# Editing a minibinder against E. coli YbhB

The surface covered by this binder on YbhB, a UPF0098 protein from Escherichia coli, was a helical stretch bearing methionine, phenylalanine and histidine side chains, bordered by loops with serine, arginine and aspartate. All structures and effects on binding described here were computed by a structure prediction model, and none was measured.

Target sequence: MKLISNDLRDGDKLPHRHVFNGMGYDGDNISPHLAWDDVPAGTKSFVVTCYDPDAPTGSGWWHWVVVNLPADTRVLPQGFGSGLVAMPDGVLQTRTDFGKTGYDGAAPPKGETHRYIFTVHALDIERIDVDEGASGAMVGFNVHFHSLASASITAMFS

Starting 85-residue minibinder: GKSLEEETEELAEEAMEYLISLGGVNEKFLKQFRKFARKLVRQADEGEISKEEAIEEFDEVMGLFSGETPERERLKRMLIEILNQ

Folding the sequences together gives this model.
């Protein structure tokens, strides 16, 4: 499985457009374009996440959680997580560590460089049984048992 | 003494109490977690997976909710004791 982006390059700085628009940051808070291929046989849905493992919370910081993407999905356009695109039927964004649904960009404490890991997971089931209130960890539990493959791009920001 | 099933339920209860204390879980998840714990211990007991694989998988799942804490480590050790009886 292979993940690419028109907006991100693995190991590079997270572009300003995808940085948070608050907490001292003046980014645009727009989710990046993500596209994937080499999907395993038997894939019935996808989960897409953005996760900061470096946040000093004991459990990281979930910036974006999208579940139940149909098996024919191969791209999320720029802004998919930002209220700029209507959610397809059956697709759900769940609660992030910002306390709401949708993409919220990088906002690390000043002087700290954090990883922002964008991941697509191919799942062997059509739907995971969660609602909008599900945490990234609860979604991750379902992914743990149903993932056939995953691919990631890591962007850095300080 | 205690059966494997009884010890597994004790582990599951203590793990769920810990996860509840961290927040971000609900009743539906907790039912799934209990089933996960039962299946994991059974699989290790029946030789479907190794004891080490079961311990690693349990700790990996706990790690979705918690960083490295004394309570997470205690729960891991509890599982080790259950599987090594």
């Amino acid at each position: 499985m292979k993940l690419i982006s028109n907006d991100l390059r693995d190991g590079d700085k997270l572009p300003h457009r995808h940085v948070f628009n608050g907490m001292g940051y003046d980014g645009d808070n727009i989710s990046p374009h993500l596209a994937w291929d080499d999907v395993p046989a038997g894939t019935k849905s996808f989960v897409v996440t953005c996760y900061d493992p470096d946040a000093p919370t004991g459990s990281g910081w979930w910036h974006w959680v999208v579940v139940n993407l149909p098996a024919d999905t191969r791209v999320l356009p720029q802004g998919f997580g930002s209220g700029l695109v209507a959610m397809p039927d059956g697709v759900l964004q769940t609660r992030t560590d910002f306390g709401k649904t949708g993409y919220d960009g990088a906002a690390p404490p000043k002087g700290e460089t954090h990883r922002y890991i964008f991941t697509v997971h191919a799942l062997d089931i059509e739907r995971i049984d969660v609602d909008e209130g599900a945490s990234g960890a609860m979604v991750g539990f379902n992914v743990h048992f149903h993932s056939l493959a995953s691919a990631s791009i890591t962007a850095m920001f300080s | 003494g205690k059966s494997l099933e009884e010890e597994t339920e004790e582990l599951a209860e203590e793990a769920m109490e810990y996860l509840i204390s961290l927040g971000g879980v609900n009743e539906k998840f907790l039912k799934q977690f209990r089933k996960f714990a039962r299946k994991l211990v059974r699989q290790a007991d029946e030789g479907e997976i190794s004891k080490e694989e079961a311990i690693e998988e349990f700790d990996e799942v706990m790690g979705l909710f918690s960083g490295e804490t004394p309570e997470r480590e205690r729960l891991k050790r509890m599982l080790i004791e259950i599987l090594n009886q």

Each mutant was made from the best design so far, called the template. The first template was the starting design, which could not be placed on the target with confidence. Residues belong to the binder unless identified as the target's.

## L64→D

L64, in helix 3, had no assignable contacts in the starting design. With aspartate there, predicted binding went down. The mutant's placement was also uncertain, so contacts could not explain the result, although aspartate generally suits helices less well than leucine does.

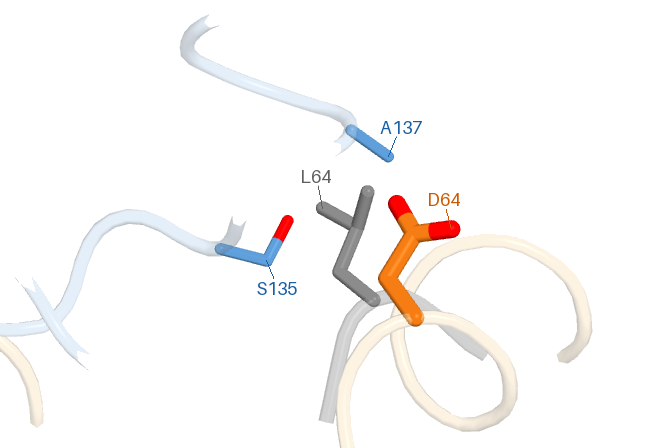
L64→D near target S135 and A137, with the old binder laid onto the new pose, the old side chain gray, the new one orange and target residues blue. Only one of the repeated predictions is pictured each time, with dashes for its possible hydrogen bonds; a bond that most other predictions lack is treated as absent in the text.

## E9→R + K31→A + Q32→R + K51→R

These edits fell in helix 1 (E9), helix 2 (K31 and Q32) and helix 3 (K51), at residues with no known target partners. The mutant was predicted to be less able to bind. It carried more positive charge, but without a reliable pose the cause remained open.

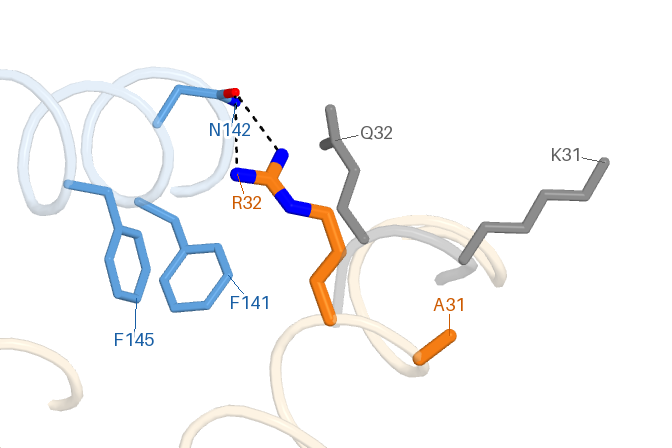
Q32→R and K31→A beside target F141, N142 and F145.

## K28→H

K28, in helix 2, likewise had no contacts that could be trusted. Against the template, histidine was predicted to make a poorer binder. A long, positive side chain had become a shorter, mostly neutral ring, but no dependable complex emerged to show why that mattered.

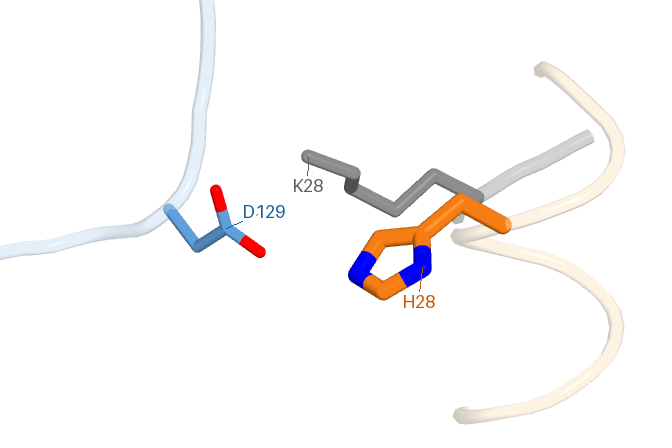
K28→H with target D129.

## G24→D

G24 was a loop residue of the still unplaced binder. With aspartate, computed binding went up, and this mutant became the template.

The binder now had a credible pose. D24 formed a salt bridge with target R95, lay against target S135 and made a backbone hydrogen bond to that serine. Replacing glycine may have restrained the loop, while an acidic group plausibly suited this polar edge of the site.

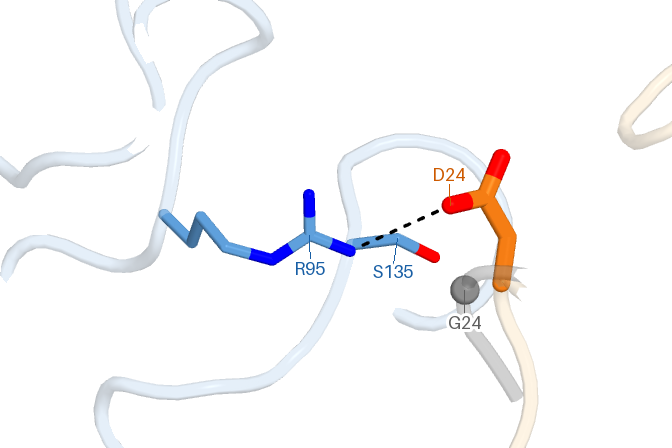
G24→D beside target R95 and S135.

## F29→V

F29, in helix 2, rested against target M138 and F141. The valine mutant was expected to be far less able to bind, and its position on the target became uncertain. A short, branched side chain probably could not replace a broad ring against methionine and phenylalanine.

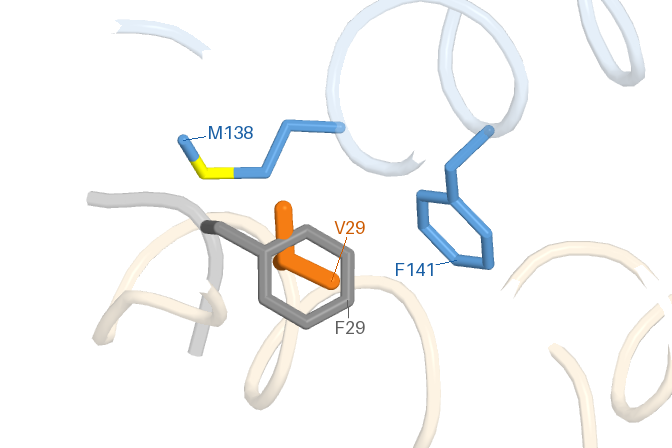
F29→V with target M138 and F141.

## K2→M + A37→L + K51→A + L64→K

L64 lay against target F141, whereas K2 (loop), A37 (helix 2) and K51 had no lasting target contacts. Together the edits were predicted to make a poorer binder, with no reliable placement. A charge beside the target's aromatic ring was a plausible cause, in keeping with L64→D, but the other edits could have contributed.

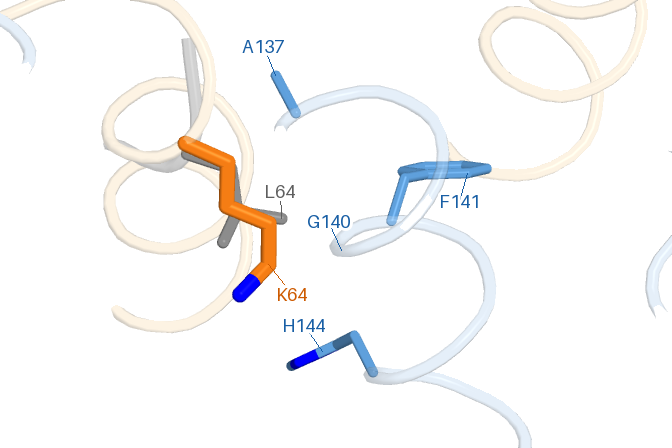
L64→K among target A137, G140, F141 and H144.

## D24→E

This edit lengthened the acidic residue that engaged target R95 and S135. Predicted binding stayed about the same, and the template kept aspartate.

E24 retained the backbone hydrogen bond to target S135, but lost the salt bridge and came near the like charge of target D97. The salt bridge therefore seemed dispensable. The earlier gain may have owed more to what both acids shared, including that backbone contact.

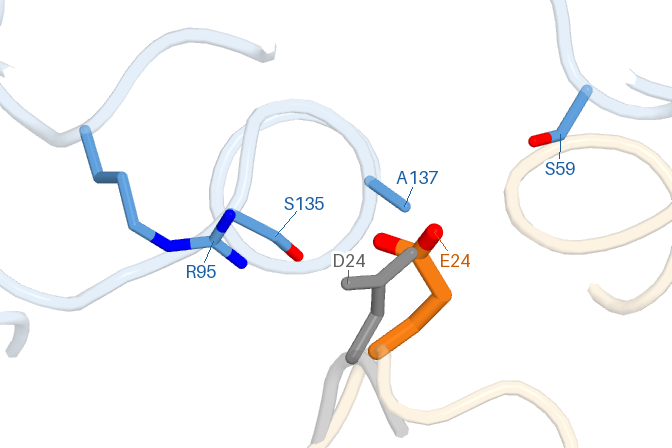
D24→E with target S59, R95, S135 and A137.

## D24→E + V25→G + N26→S + F29→I

Next to D24 and its target partners R95 and S135, loop residue V25 grazed target M138 and N26 lay against it. F29 met target M138 and F141. This mutant was modelled as far less able to bind, and lost its defined pose. Since D24→E alone had been tolerated, a looser loop or the missing ring at position 29 seemed likelier causes, though they could not be separated.

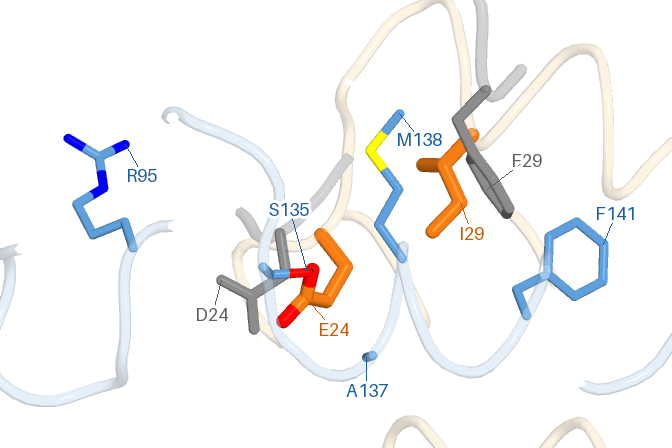
D24→E and F29→I with target R95, S135, A137, M138 and F141.

## E7→K + D24→Y + Q32→E + S66→G

E7, in helix 1, had no steady partner, while D24 engaged target R95 and S135. Q32 brushed target F141 and N142, and loop residue S66 brushed target G58. The combination was predicted to be a far poorer binder than the template and could not be placed reliably. Bulky tyrosine may have fitted badly where either acid had served, but it was never tested alone.

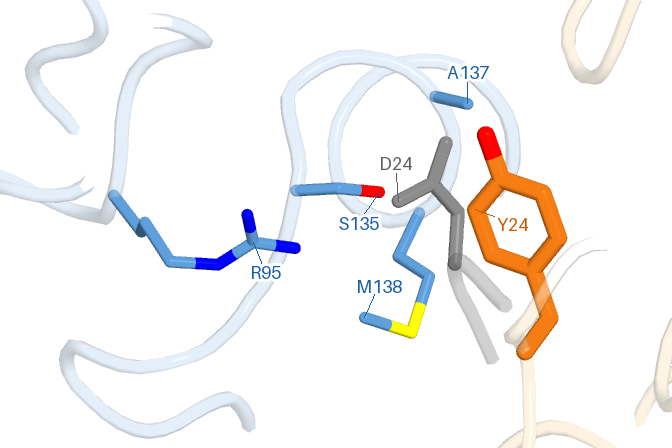
D24→Y near target R95, S135, A137 and M138.

## F29→L + E57→H + F65→L + G67→H

F29 contacted target M138 and F141. In helix 3, E57 touched and hydrogen-bonded to target H144, and F65 covered target A137 and M138. Loop residue G67 shared a main-chain hydrogen bond with target G58.

Computed binding fell sharply, leaving no trustworthy pose. Shrinking both rings probably weakened the hydrophobic contact, and the histidines may have disturbed the hydrogen bonds, but no single edit could be blamed.

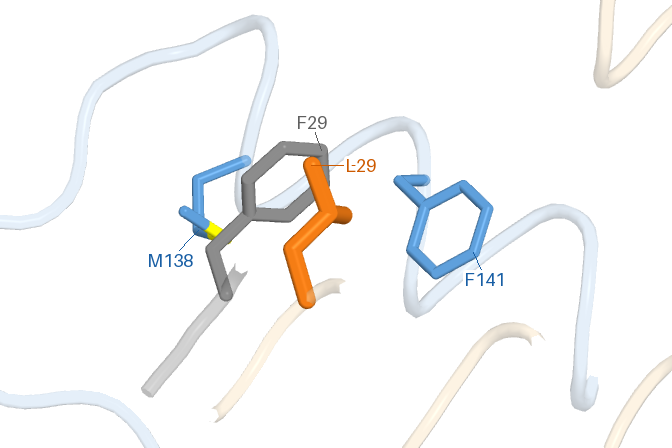
F29→L beside target M138 and F141.

## E60→Y

E60, in helix 3, leaned against target H144. The tyrosine mutant was predicted to be better able to bind and became the template. Y60 met the same histidine, so the gain likely came from a better match, with an aromatic ring offering the imidazole a broader surface than glutamate had.

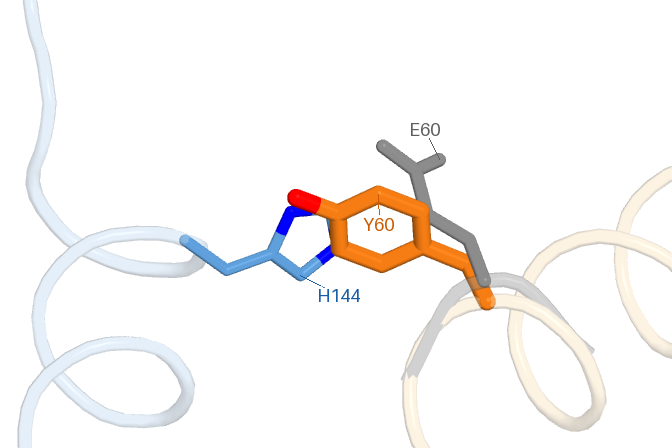
E60→Y with target H144.

## E14→A + M16→I + N26→D + E53→K

N26 contacted target M138, while E14 and M16 (helix 1) and E53 (helix 3) had no persistent target partners. Against the template, the prediction was an essentially unchanged binder, and the mutant was not kept.

D26 still met target M138 but sat near the like charge of target D131. Elsewhere, V61 gained contact with target F145, and L64 with target A137. The added packing may have offset some repulsion.

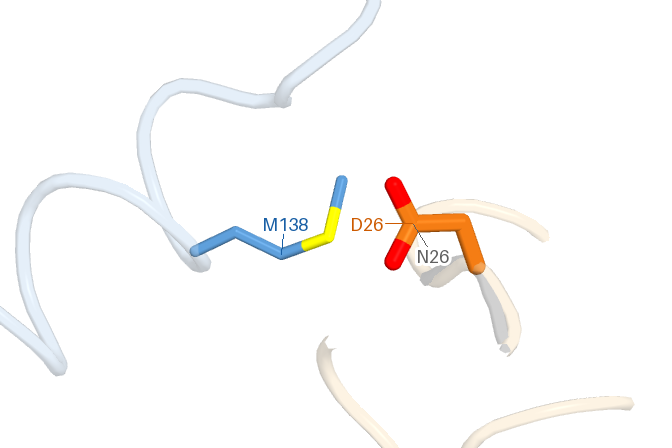
N26→D beside target M138.

## S66→Y

S66 made only glancing contact with target G58 and S59. With tyrosine, predicted binding dropped steeply, and the binder no longer had a settled placement. There was probably too little room for a large ring where the two loops approached each other, next to the backbone bond made by G67.

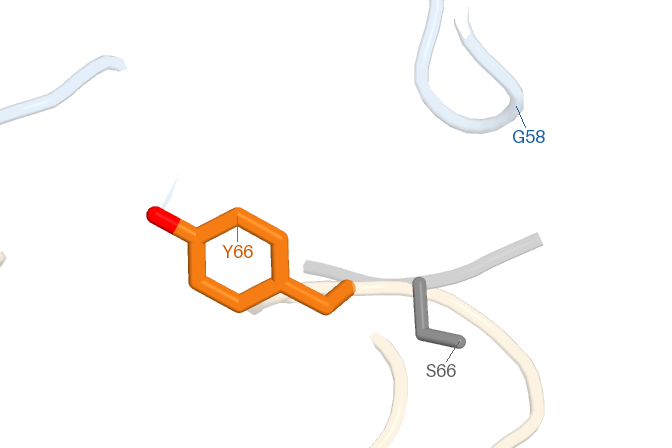
S66→Y with target G58.

## N26→D

Here N26, which lay against target M138, was changed alone. The mutant was expected to be about as able to bind as the template, which was retained. D26 again kept that contact and approached target D131, while L64 gained contact with target A137. The similar shapes of asparagine and aspartate seemed to count for more than their charge.

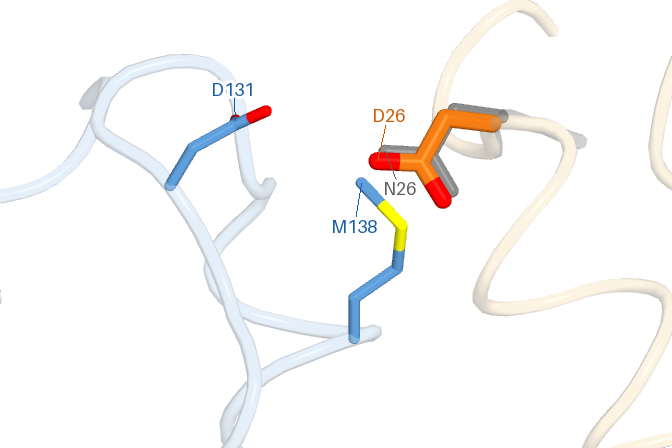
N26→D with target D131 and M138.

## E14→A + S21→E + N26→D + E53→K

Of these residues, only N26 had a steady partner, target M138; S21 sat in helix 1 with E14. The combination was predicted to make a slightly better binder, and all four edits entered the template.

D26 remained against target M138 and near target D131, V61 gained contact with target F145, and the other edited residues made no lasting contacts. The earlier neutral combination, with M16→I in place of S21→E, had shown these features too, so the contacts did not explain the small gain.

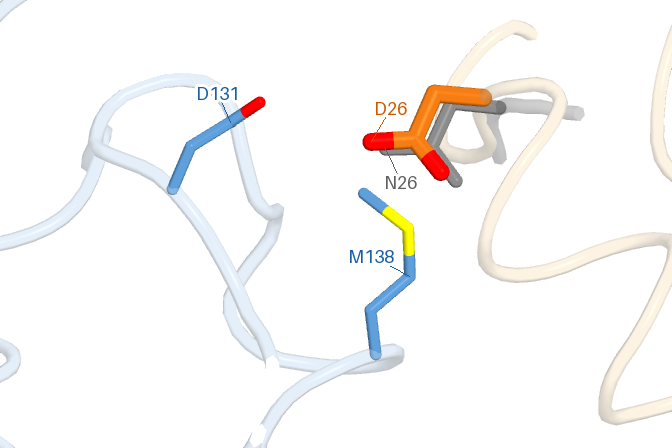
N26→D near target D131 and M138.

## Q32→S

Q32 lightly touched target D129, F141 and N142. With serine, modelled binding went down, and the template kept glutamine. S32 grazed only target F141, and D26 lost its contact with target M138. Glutamine's longer reach may have helped seat helix 2 and the preceding loop.

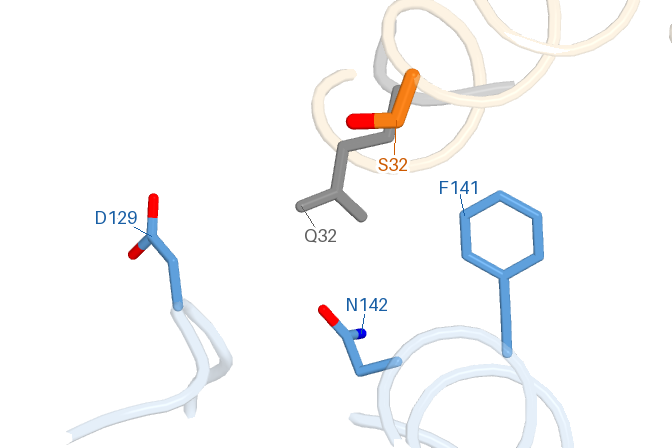
Q32→S with target D129, F141 and N142.

## The design with E14→A + S21→E + G24→D + N26→D + E53→K + E60→Y

The best design overall carried these six edits. It was predicted to bind far better than the start, although its interface was modelled with only moderate confidence.

Final sequence: GKSLEEETEELAEAAMEYLIELGDVDEKFLKQFRKFARKLVRQADEGEISKEKAIEEFDYVMGLFSGETPERERLKRMLIEILNQ

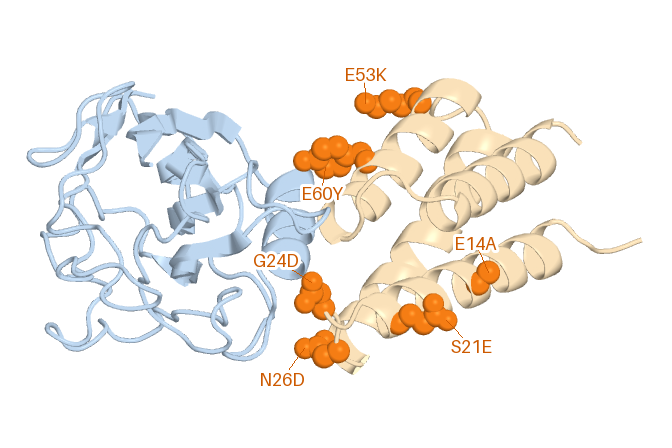
The whole final complex, with the target pale blue, the binder pale orange and side chains that differ from the start as orange spheres.

## What this target wanted from a binder

The predictions favored large hydrophobic side chains over the target's helical patch. F29 covered target M138 and F141, and F36 and V61 met target F141 and F145. L64 lay against target A137 and F141, and F65 against target A137 and M138. The evidence was clearest for the ring at position 29, whereas F36 and V61 were never varied. At target H144, tyrosine was favored over glutamate at position 60, alongside a hydrogen bond from E57.

Around that patch, the favored contacts were polar: either acid at position 24 by target S135 and R95, K28 in a salt bridge with target D129, and the backbone of G67 bonded to target G58. Position 26 accepted asparagine or aspartate, and position 32 did better with glutamine than with serine.

The predictions argued against shrinking F29, placing a charge at position 64, exchanging K28 for histidine or putting a bulky ring at position 66. Tyrosine at position 24 and leucine at position 65 were also suspect, though each appeared only alongside other edits.